# Side-chain substitutions in a nanobody against a LytTR-type domain

The target was the HTH LytTR-type domain-containing protein from Chitinophaga caeni.

Target sequence: MSSRISYFYRDGNNVFIRLITGDDYILNQSLDAIETRLDNRYFFRVTRYMIANHDAIIAYHPLKHGKLGLTLRPEYREPVYVSKPTARKFKQWFEV

Starting nanobody, numbered sequentially along the chain: QVQLVETGGGLVQAGGSLRLSCAASGRTSGIKAMAWFRQAPGTEREFVALISDDGITVYADSVKGRFVISRDNDKNMAYLQMNSLKSEDTAIYYCGAATEDPLLSGDIFGIFEYWGQGTQVTVSS

Here is the predicted structure of the unmutated complex.
Amino acid sequence: MSSRISYFYRDGNNVFIRLITGDDYILNQSLDAIETRLDNRYFFRVTRYMIANHDAIIAYHPLKHGKLGLTLRPEYREPVYVSKPTARKFKQWFEV
Amino acid sequence: QVQLVETGGGLVQAGGSLRLSCAASGRTSGIKAMAWFRQAPGTEREFVALISDDGITVYADSVKGRFVISRDNDKNMAYLQMNSLKSEDTAIYYCGAATEDPLLSGDIFGIFEYWGQGTQVTVSS
Repeated sequence: MSSRISYFYRDGNNVFIRLITGDDYILNQSLDAIETRLDNRYFFRVTRYMIANHDAIIAYHPLKHGKLGLTLRPEYREPVYVSKPTARKFKQWFEV
Repeated sequence: QVQLVETGGGLVQAGGSLRLSCAASGRTSGIKAMAWFRQAPGTEREFVALISDDGITVYADSVKGRFVISRDNDKNMAYLQMNSLKSEDTAIYYCGAATEDPLLSGDIFGIFEYWGQGTQVTVSS
């Protein structure tokens, strides 16, 4: 059973850990709190509601207004965007 | 160098409660997380809950709201309070311990290297 983390995401009042299998687990910490604990070589705050593992990001593509769209493994229920102010730092982190 | 002993298992009617305890002994100062896993006959061992040394908890969705994990770091104990028990909770419950932080590793289950012998929980209808 694989237990590698794909991403952490907030949904309502809960923060979830989603594994590469698509299974979800419930975490008692905010994304802000866990971001400082995570290894930033492997995890990046891609948007306000998500911290993604490098290995979970299959691809990114440019969008209007300087944003980036992400293709995630497993797929998230809605499109995930990296904002314009974050896009350069994201590319530098992702392409290392 | 870490030994884990589970207690508190037993037979309980559906809707009831049990409290499991896990005592750690040996070289316990390096423990970063303790966890409960369970295994029913014919299935793979499944994650139930974990607690880090600084109080971060993670739960399987199937037990959130019914089970509460806690720990006493001074006594090297972890506990699992199981409420509103269902027949599908029937399993052998294993305590696990890890010397790595589950969030730093990126692999929340693969870091558990120490295991107890398990305690049987049976929920009757």

All structures and changes in binding described here came from computation, not experiment.

## 1. L103E/I108K

The CDR3 mutant L103E/I108K came out far behind the parent sequence in the prediction. In the parent, Leu103 lay against target Phe8 and Ile34, while Ile108 packed against target Ile5 and Leu19 and formed a backbone hydrogen bond with target Ser3. The mutant could not be placed reliably. Burying charges in these hydrophobic patches was probably costly, though either substitution could have been responsible.

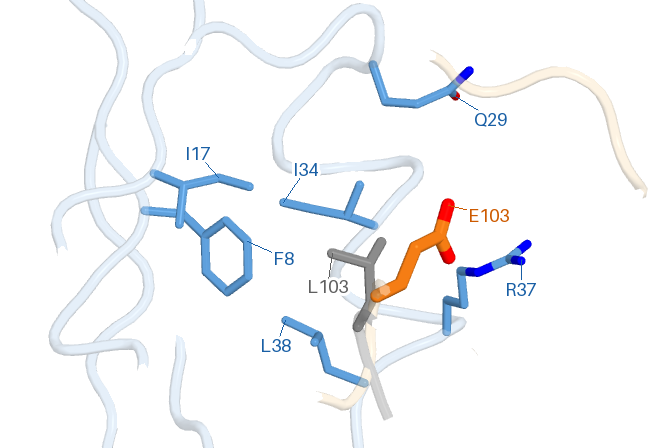
L103E laid onto the parent's pose near target Phe8 and Ile34, with the old side chain gray, the new one orange and target residues blue. Dashes in these pictures mark polar contacts in a single prediction; the text counts only contacts that most of the models share.

## 2. I56V/I108Y

I56V/I108Y also fell far behind in the prediction. In CDR2, Ile56 had touched target Gln29 and Arg37, but the shorter valine reached only Gln29. Tyr108 contacted target Ile5 and Ile17, losing Leu19 and the backbone bond to Ser3. Its ring may have been too bulky for the site.

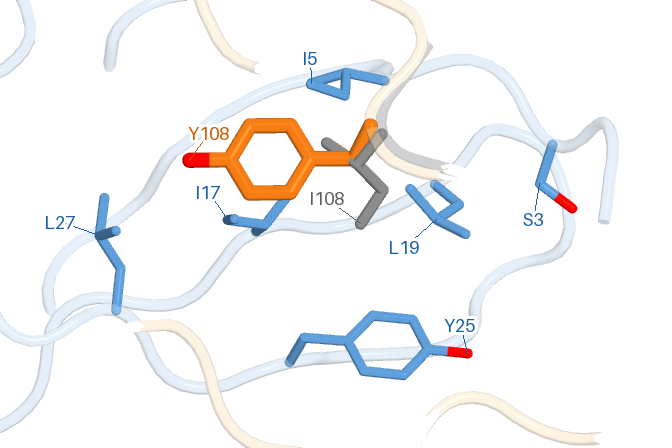
I108Y among target Ser3, Ile5, Ile17 and Leu19.

## 3. I56H/Y59V

The prediction put the CDR2 mutant I56H/Y59V far behind the parent sequence. His56 stayed against target Gln29 and exchanged packing on Arg37 for a hydrogen bond. Val59 preserved the backbone bond to target Ile26, while binder Phe109 lost contact with target Met1. These modest changes did not readily explain so large a decline.

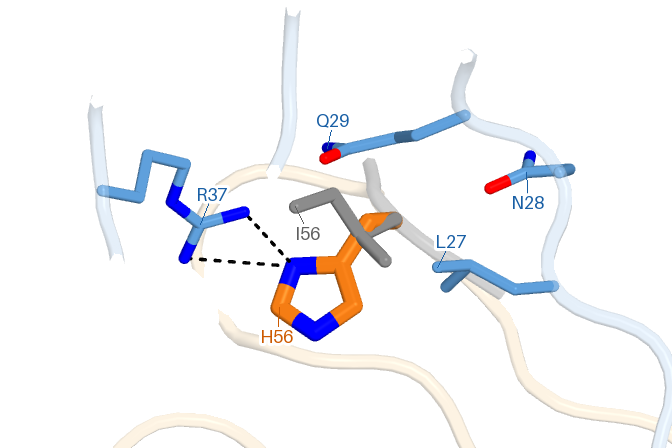
I56H beside target Gln29 and Arg37.

## 4. D53P/G110V

D53P/G110V came out behind in the prediction. In CDR2, Asp53 had only grazed target Arg37, and proline made no lasting contact. In CDR3, valine lost the hydrogen bond from the Gly110 backbone to target Ser3. Binder Thr57 also lost a backbone bond to target Asn28, and binder Phe109 left target Met1. Both substitutions restrict backbone angles, so either might have distorted its loop.

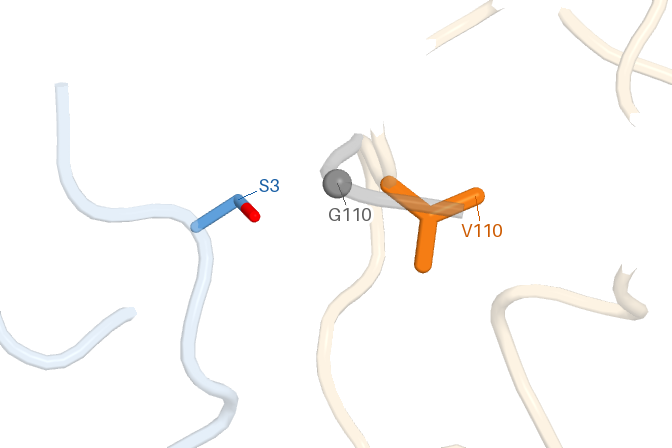
G110V next to target Ser3.

## 5. S52Q

With S52Q, predicted binding was essentially unchanged, and the parent sequence was retained. Serine and glutamine at this CDR2 position both merely brushed target Arg37, so the longer polar side chain apparently found nothing further to engage.

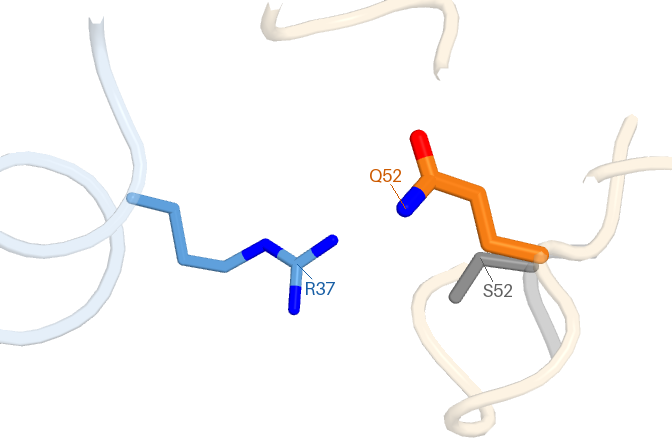
S52Q near target Arg37.

## 6. V58G/I108V

V58G/I108V finished far behind the parent sequence in the prediction. Val58 of CDR2 had rested on target Ile17 and Tyr25, whereas glycine only skimmed target Ile26 and Leu27. Val108 kept its backbone bond to target Ser3 and its packing on Ile5, but traded Leu19 for Ile17. Trimming both side chains probably left this hydrophobic surface underfilled.

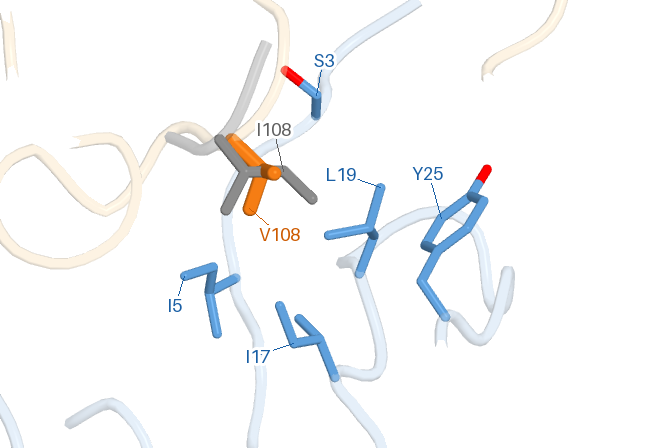
V58G's companion substitution, I108V, among target Ile5, Ile17 and Leu19.

## 7. I56F/I108N

In the prediction, I56F/I108N trailed by a wide margin. Phe56 added target Leu27 to the existing Gln29 and Arg37 contacts. Asn108 hydrogen-bonded to the backbone of target Ile5 but lost Leu19 and the Ser3 bond, and the backbone bond of binder Gly106 shifted from target Ile5 to Arg4. A polar amide in a hydrophobic site was a plausible cause, although Phe56 may have contributed.

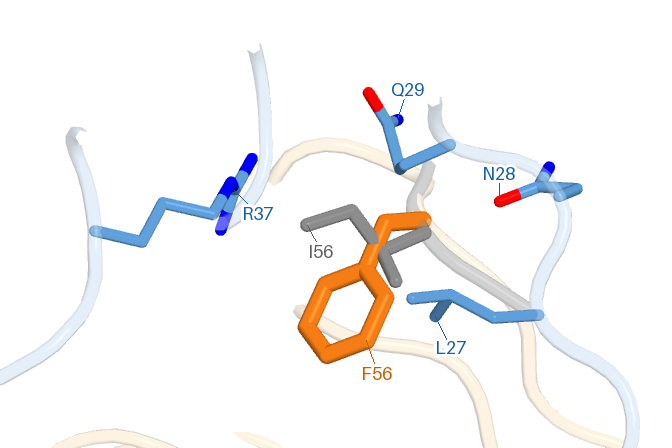
I56F beside target Leu27, Gln29 and Arg37.

## 8. V58L

The single substitution V58L came out behind in the prediction. Leucine kept valine's contacts with target Ile17 and Tyr25 and added Leu27, while binder Phe109 lost target Met1. The added contact brought no net benefit, perhaps because the compact, β-branched valine fitted better against these target strands.

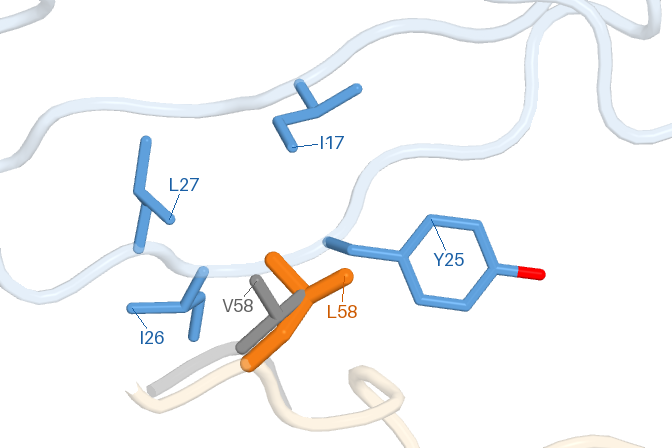
V58L against target Ile17, Tyr25 and Leu27.

## 9. D54W

D54W left the nanobody behind its parent in the prediction. Asp54 of CDR2 had formed a salt bridge with Arg37 in a target helix. Tryptophan packed against that arginine, but its neutral ring apparently could not make up for the lost charge pair.

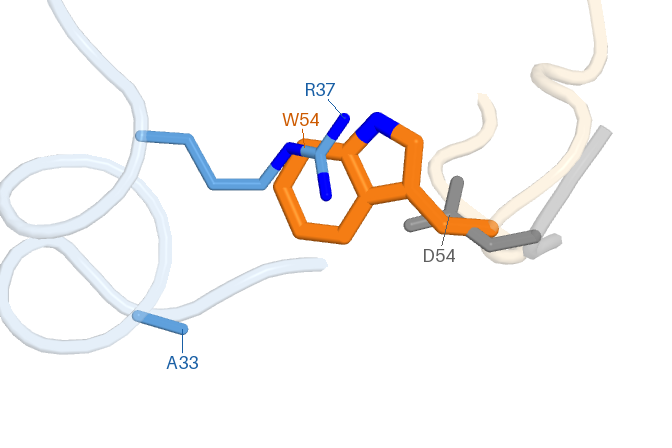
D54W near target Ala33 and Arg37.

## 10. L104E/F109S

The CDR3 mutant L104E/F109S came out about level in the prediction and was not carried forward. Glu104 gave up leucine's packing on target Leu38 and made only glancing contact with Arg37 and Asp39. Ser109 lost the ring's packing on target Met1, Ser3, Leu19 and Tyr25, but kept the backbone bond to Ser3 and added another hydrogen bond there. Binder Ile108 also reached target Ile17. Either the lost packing mattered little or these gains offset it.

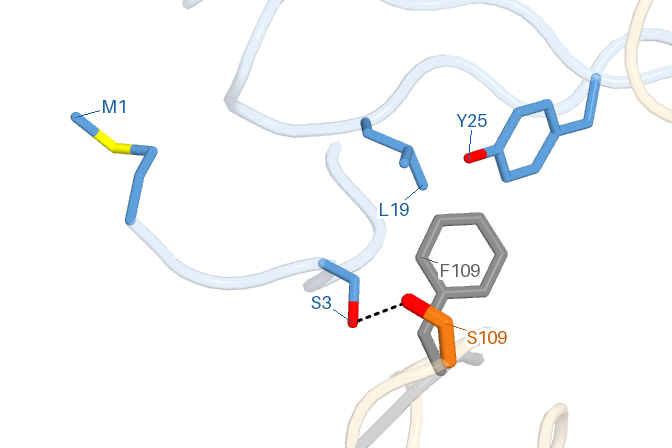
F109S among target Met1, Ser3, Leu19 and Tyr25.

## 11. T57A/S105T

T57A/S105T came out ahead in the prediction and became the parent sequence. In CDR2, Ala57 preserved both backbone hydrogen bonds to target Asn28, replacing threonine's side-chain bond with packing. In CDR3, Ser105 had scarcely met target Arg4, whereas the Thr105 backbone hydrogen-bonded to it. Binder Ile56 also gained contact with target Ile34. The hydroxyl at 57 seemed dispensable, but neither substitution could be credited alone.

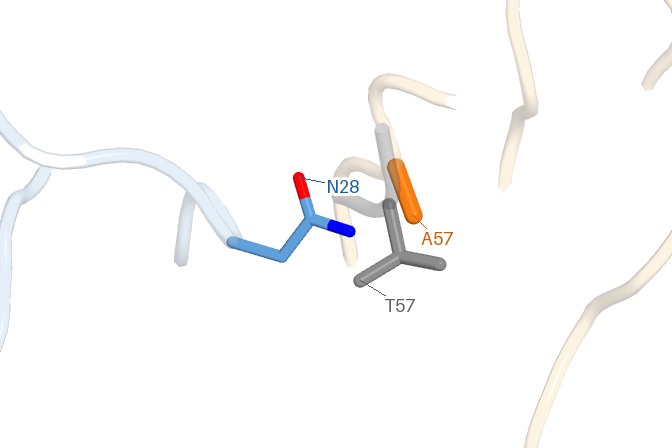
T57A beside target Asn28.

## 12. D54K

Against the new parent sequence, D54K fell behind in the prediction. Lysine lay against target Arg37 without a salt bridge, placing like charges together, and binder Leu103 lost contact with the same arginine. Taken with D54W, this suggested that the negative charge was what made Asp54 useful.

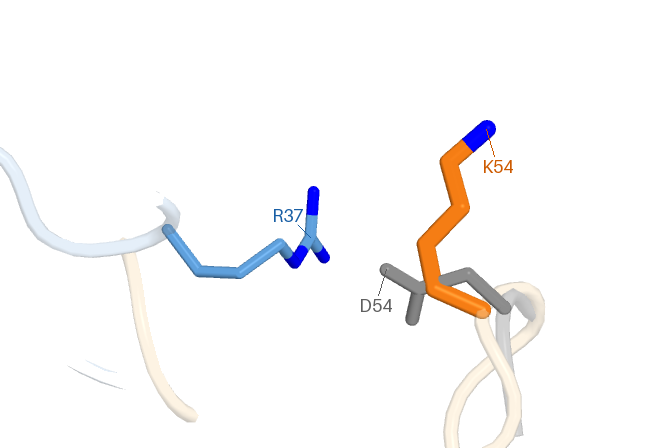
D54K next to target Arg37.

## 13. S52T/E113K

The prediction placed S52T/E113K ahead, and this mutant replaced the parent sequence. Thr52, like serine, hardly touched target Arg37, and neither residue at CDR3 position 113 made a persistent target contact. The contacts therefore did not explain the gain, which might have reflected loop conformation or overall charge.

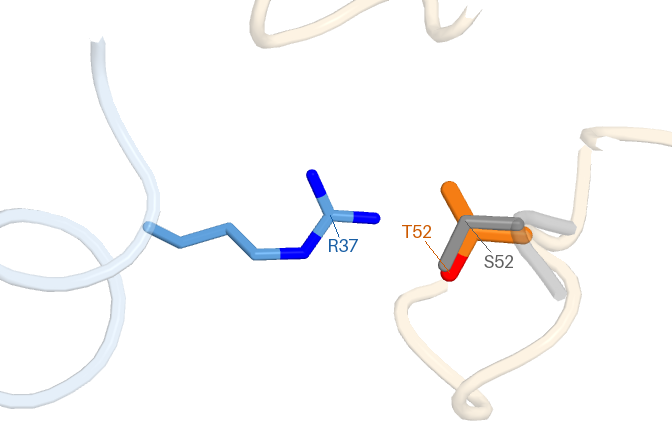
S52T near target Arg37.

## 14. L103M

L103M came out neither clearly ahead nor behind in the prediction, so leucine stayed. In the current parent, Leu103 contacted target Phe8, Ile34, Arg37 and Leu38, and methionine kept all but Leu38. The patch seemed to accept another hydrophobic side chain of similar size.

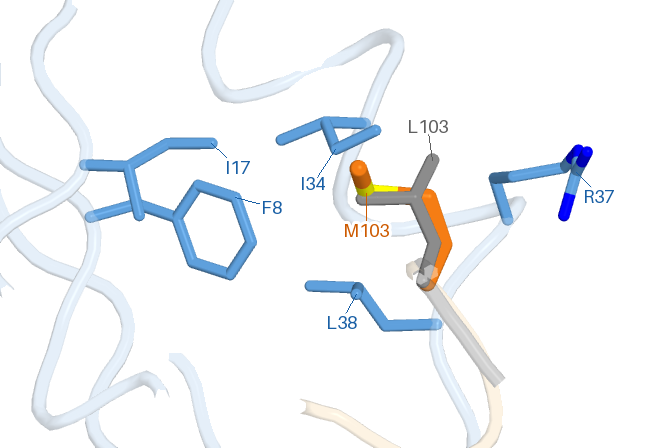
L103M among target Phe8, Ile34, Arg37 and Leu38.

## 15. T105Q/F109P

T105Q/F109P dropped far behind in the prediction. Binder position 105 only brushed target Arg4 in both models. Pro109 still touched target Ser3 but lost the backbone bond to it, along with packing on Met1, Leu19 and Tyr25. Other contacts shifted too, with binder Ile56 leaving target Ile34 and binder Leu103 leaving target Phe8. Since serine had been tolerated at 109, proline's rigid backbone and missing amide hydrogen were likelier causes than loss of the aromatic ring, though Gln105 could not be excluded.

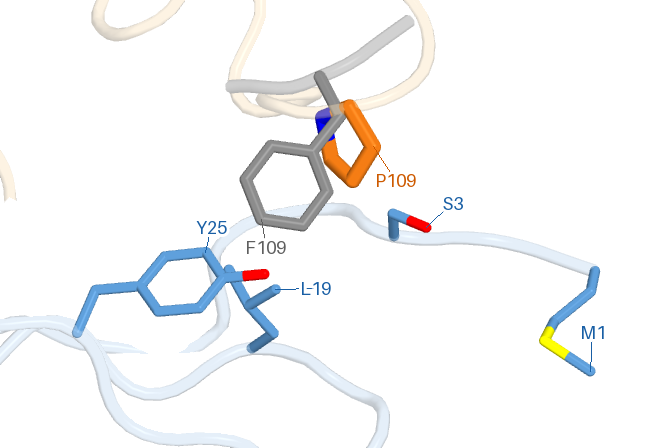
F109P among target Met1, Ser3, Leu19 and Tyr25.

## 16. I108L

I108L came out ahead of the parent sequence in the prediction and was kept. Leucine preserved the backbone bond to target Ser3 and the packing on Ile5, Leu19 and Tyr25, and added Ile17. In the binder framework, Asp61 gained contact with target Ile26 while Ala60 left target Tyr25. Tyrosine and valine at 108 had also reached Ile17, but both had lost Leu19. Leucine's branching probably let it fill the site more completely at the same volume as isoleucine.

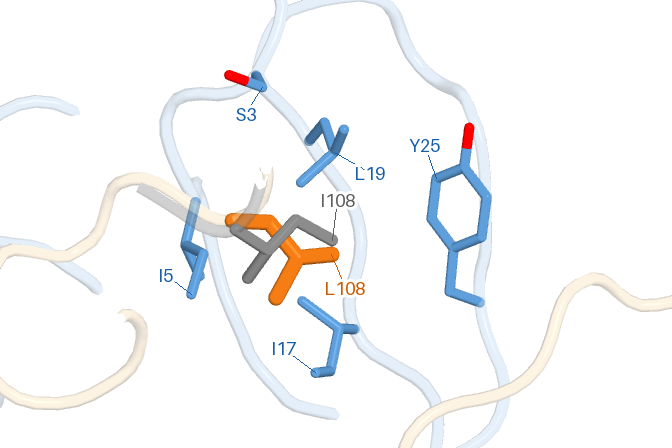
I108L among target Ser3, Ile5, Ile17, Leu19 and Tyr25.

## The resulting design

The best design, S52T/T57A/S105T/I108L/E113K, came out far ahead of the starting nanobody in the prediction, with a confidently modelled interface.

Final sequence: QVQLVETGGGLVQAGGSLRLSCAASGRTSGIKAMAWFRQAPGTEREFVALITDDGIAVYADSVKGRFVISRDNDKNMAYLQMNSLKSEDTAIYYCGAATEDPLLTGDLFGIFKYWGQGTQVTVSS

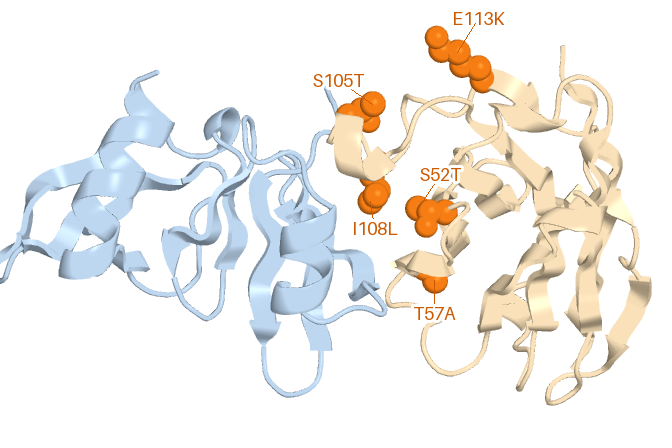
The final complex, with the target pale blue, the nanobody pale orange and the side chains that differ from the start as orange spheres.

## What the predictions favored

The predictions favored aliphatic side chains of closely matched shape on the target's hydrophobic surface. Leucine at binder position 108 covered target Ile5, Ile17, Leu19 and Tyr25, valine was preferred at 58 against target Ile17, and leucine or methionine at 103 suited target Phe8 and Ile34. Target Arg37 called for a negative partner, supplied by binder Asp54 and Asp101, with binder Ile56 packed alongside.

Backbone hydrogen bonds held the rest of the modelled interface, joining binder positions 57 and 59 to target Asn28 and Ile26, and binder positions 106 and 108 to 110 to target Ile5 and Ser3. Small side chains were tolerated at 57 and 109, where those bonds survived.

The predictions clearly disfavored giving up the charge of Asp54 or enlarging Val58 to leucine. Evidence from double mutants, which was less certain, also argued against charge at 103, against charged, polar, aromatic or smaller residues at 108, against replacing Ile56, and against proline at 109 or valine at 110 where CDR3 met target Ser3.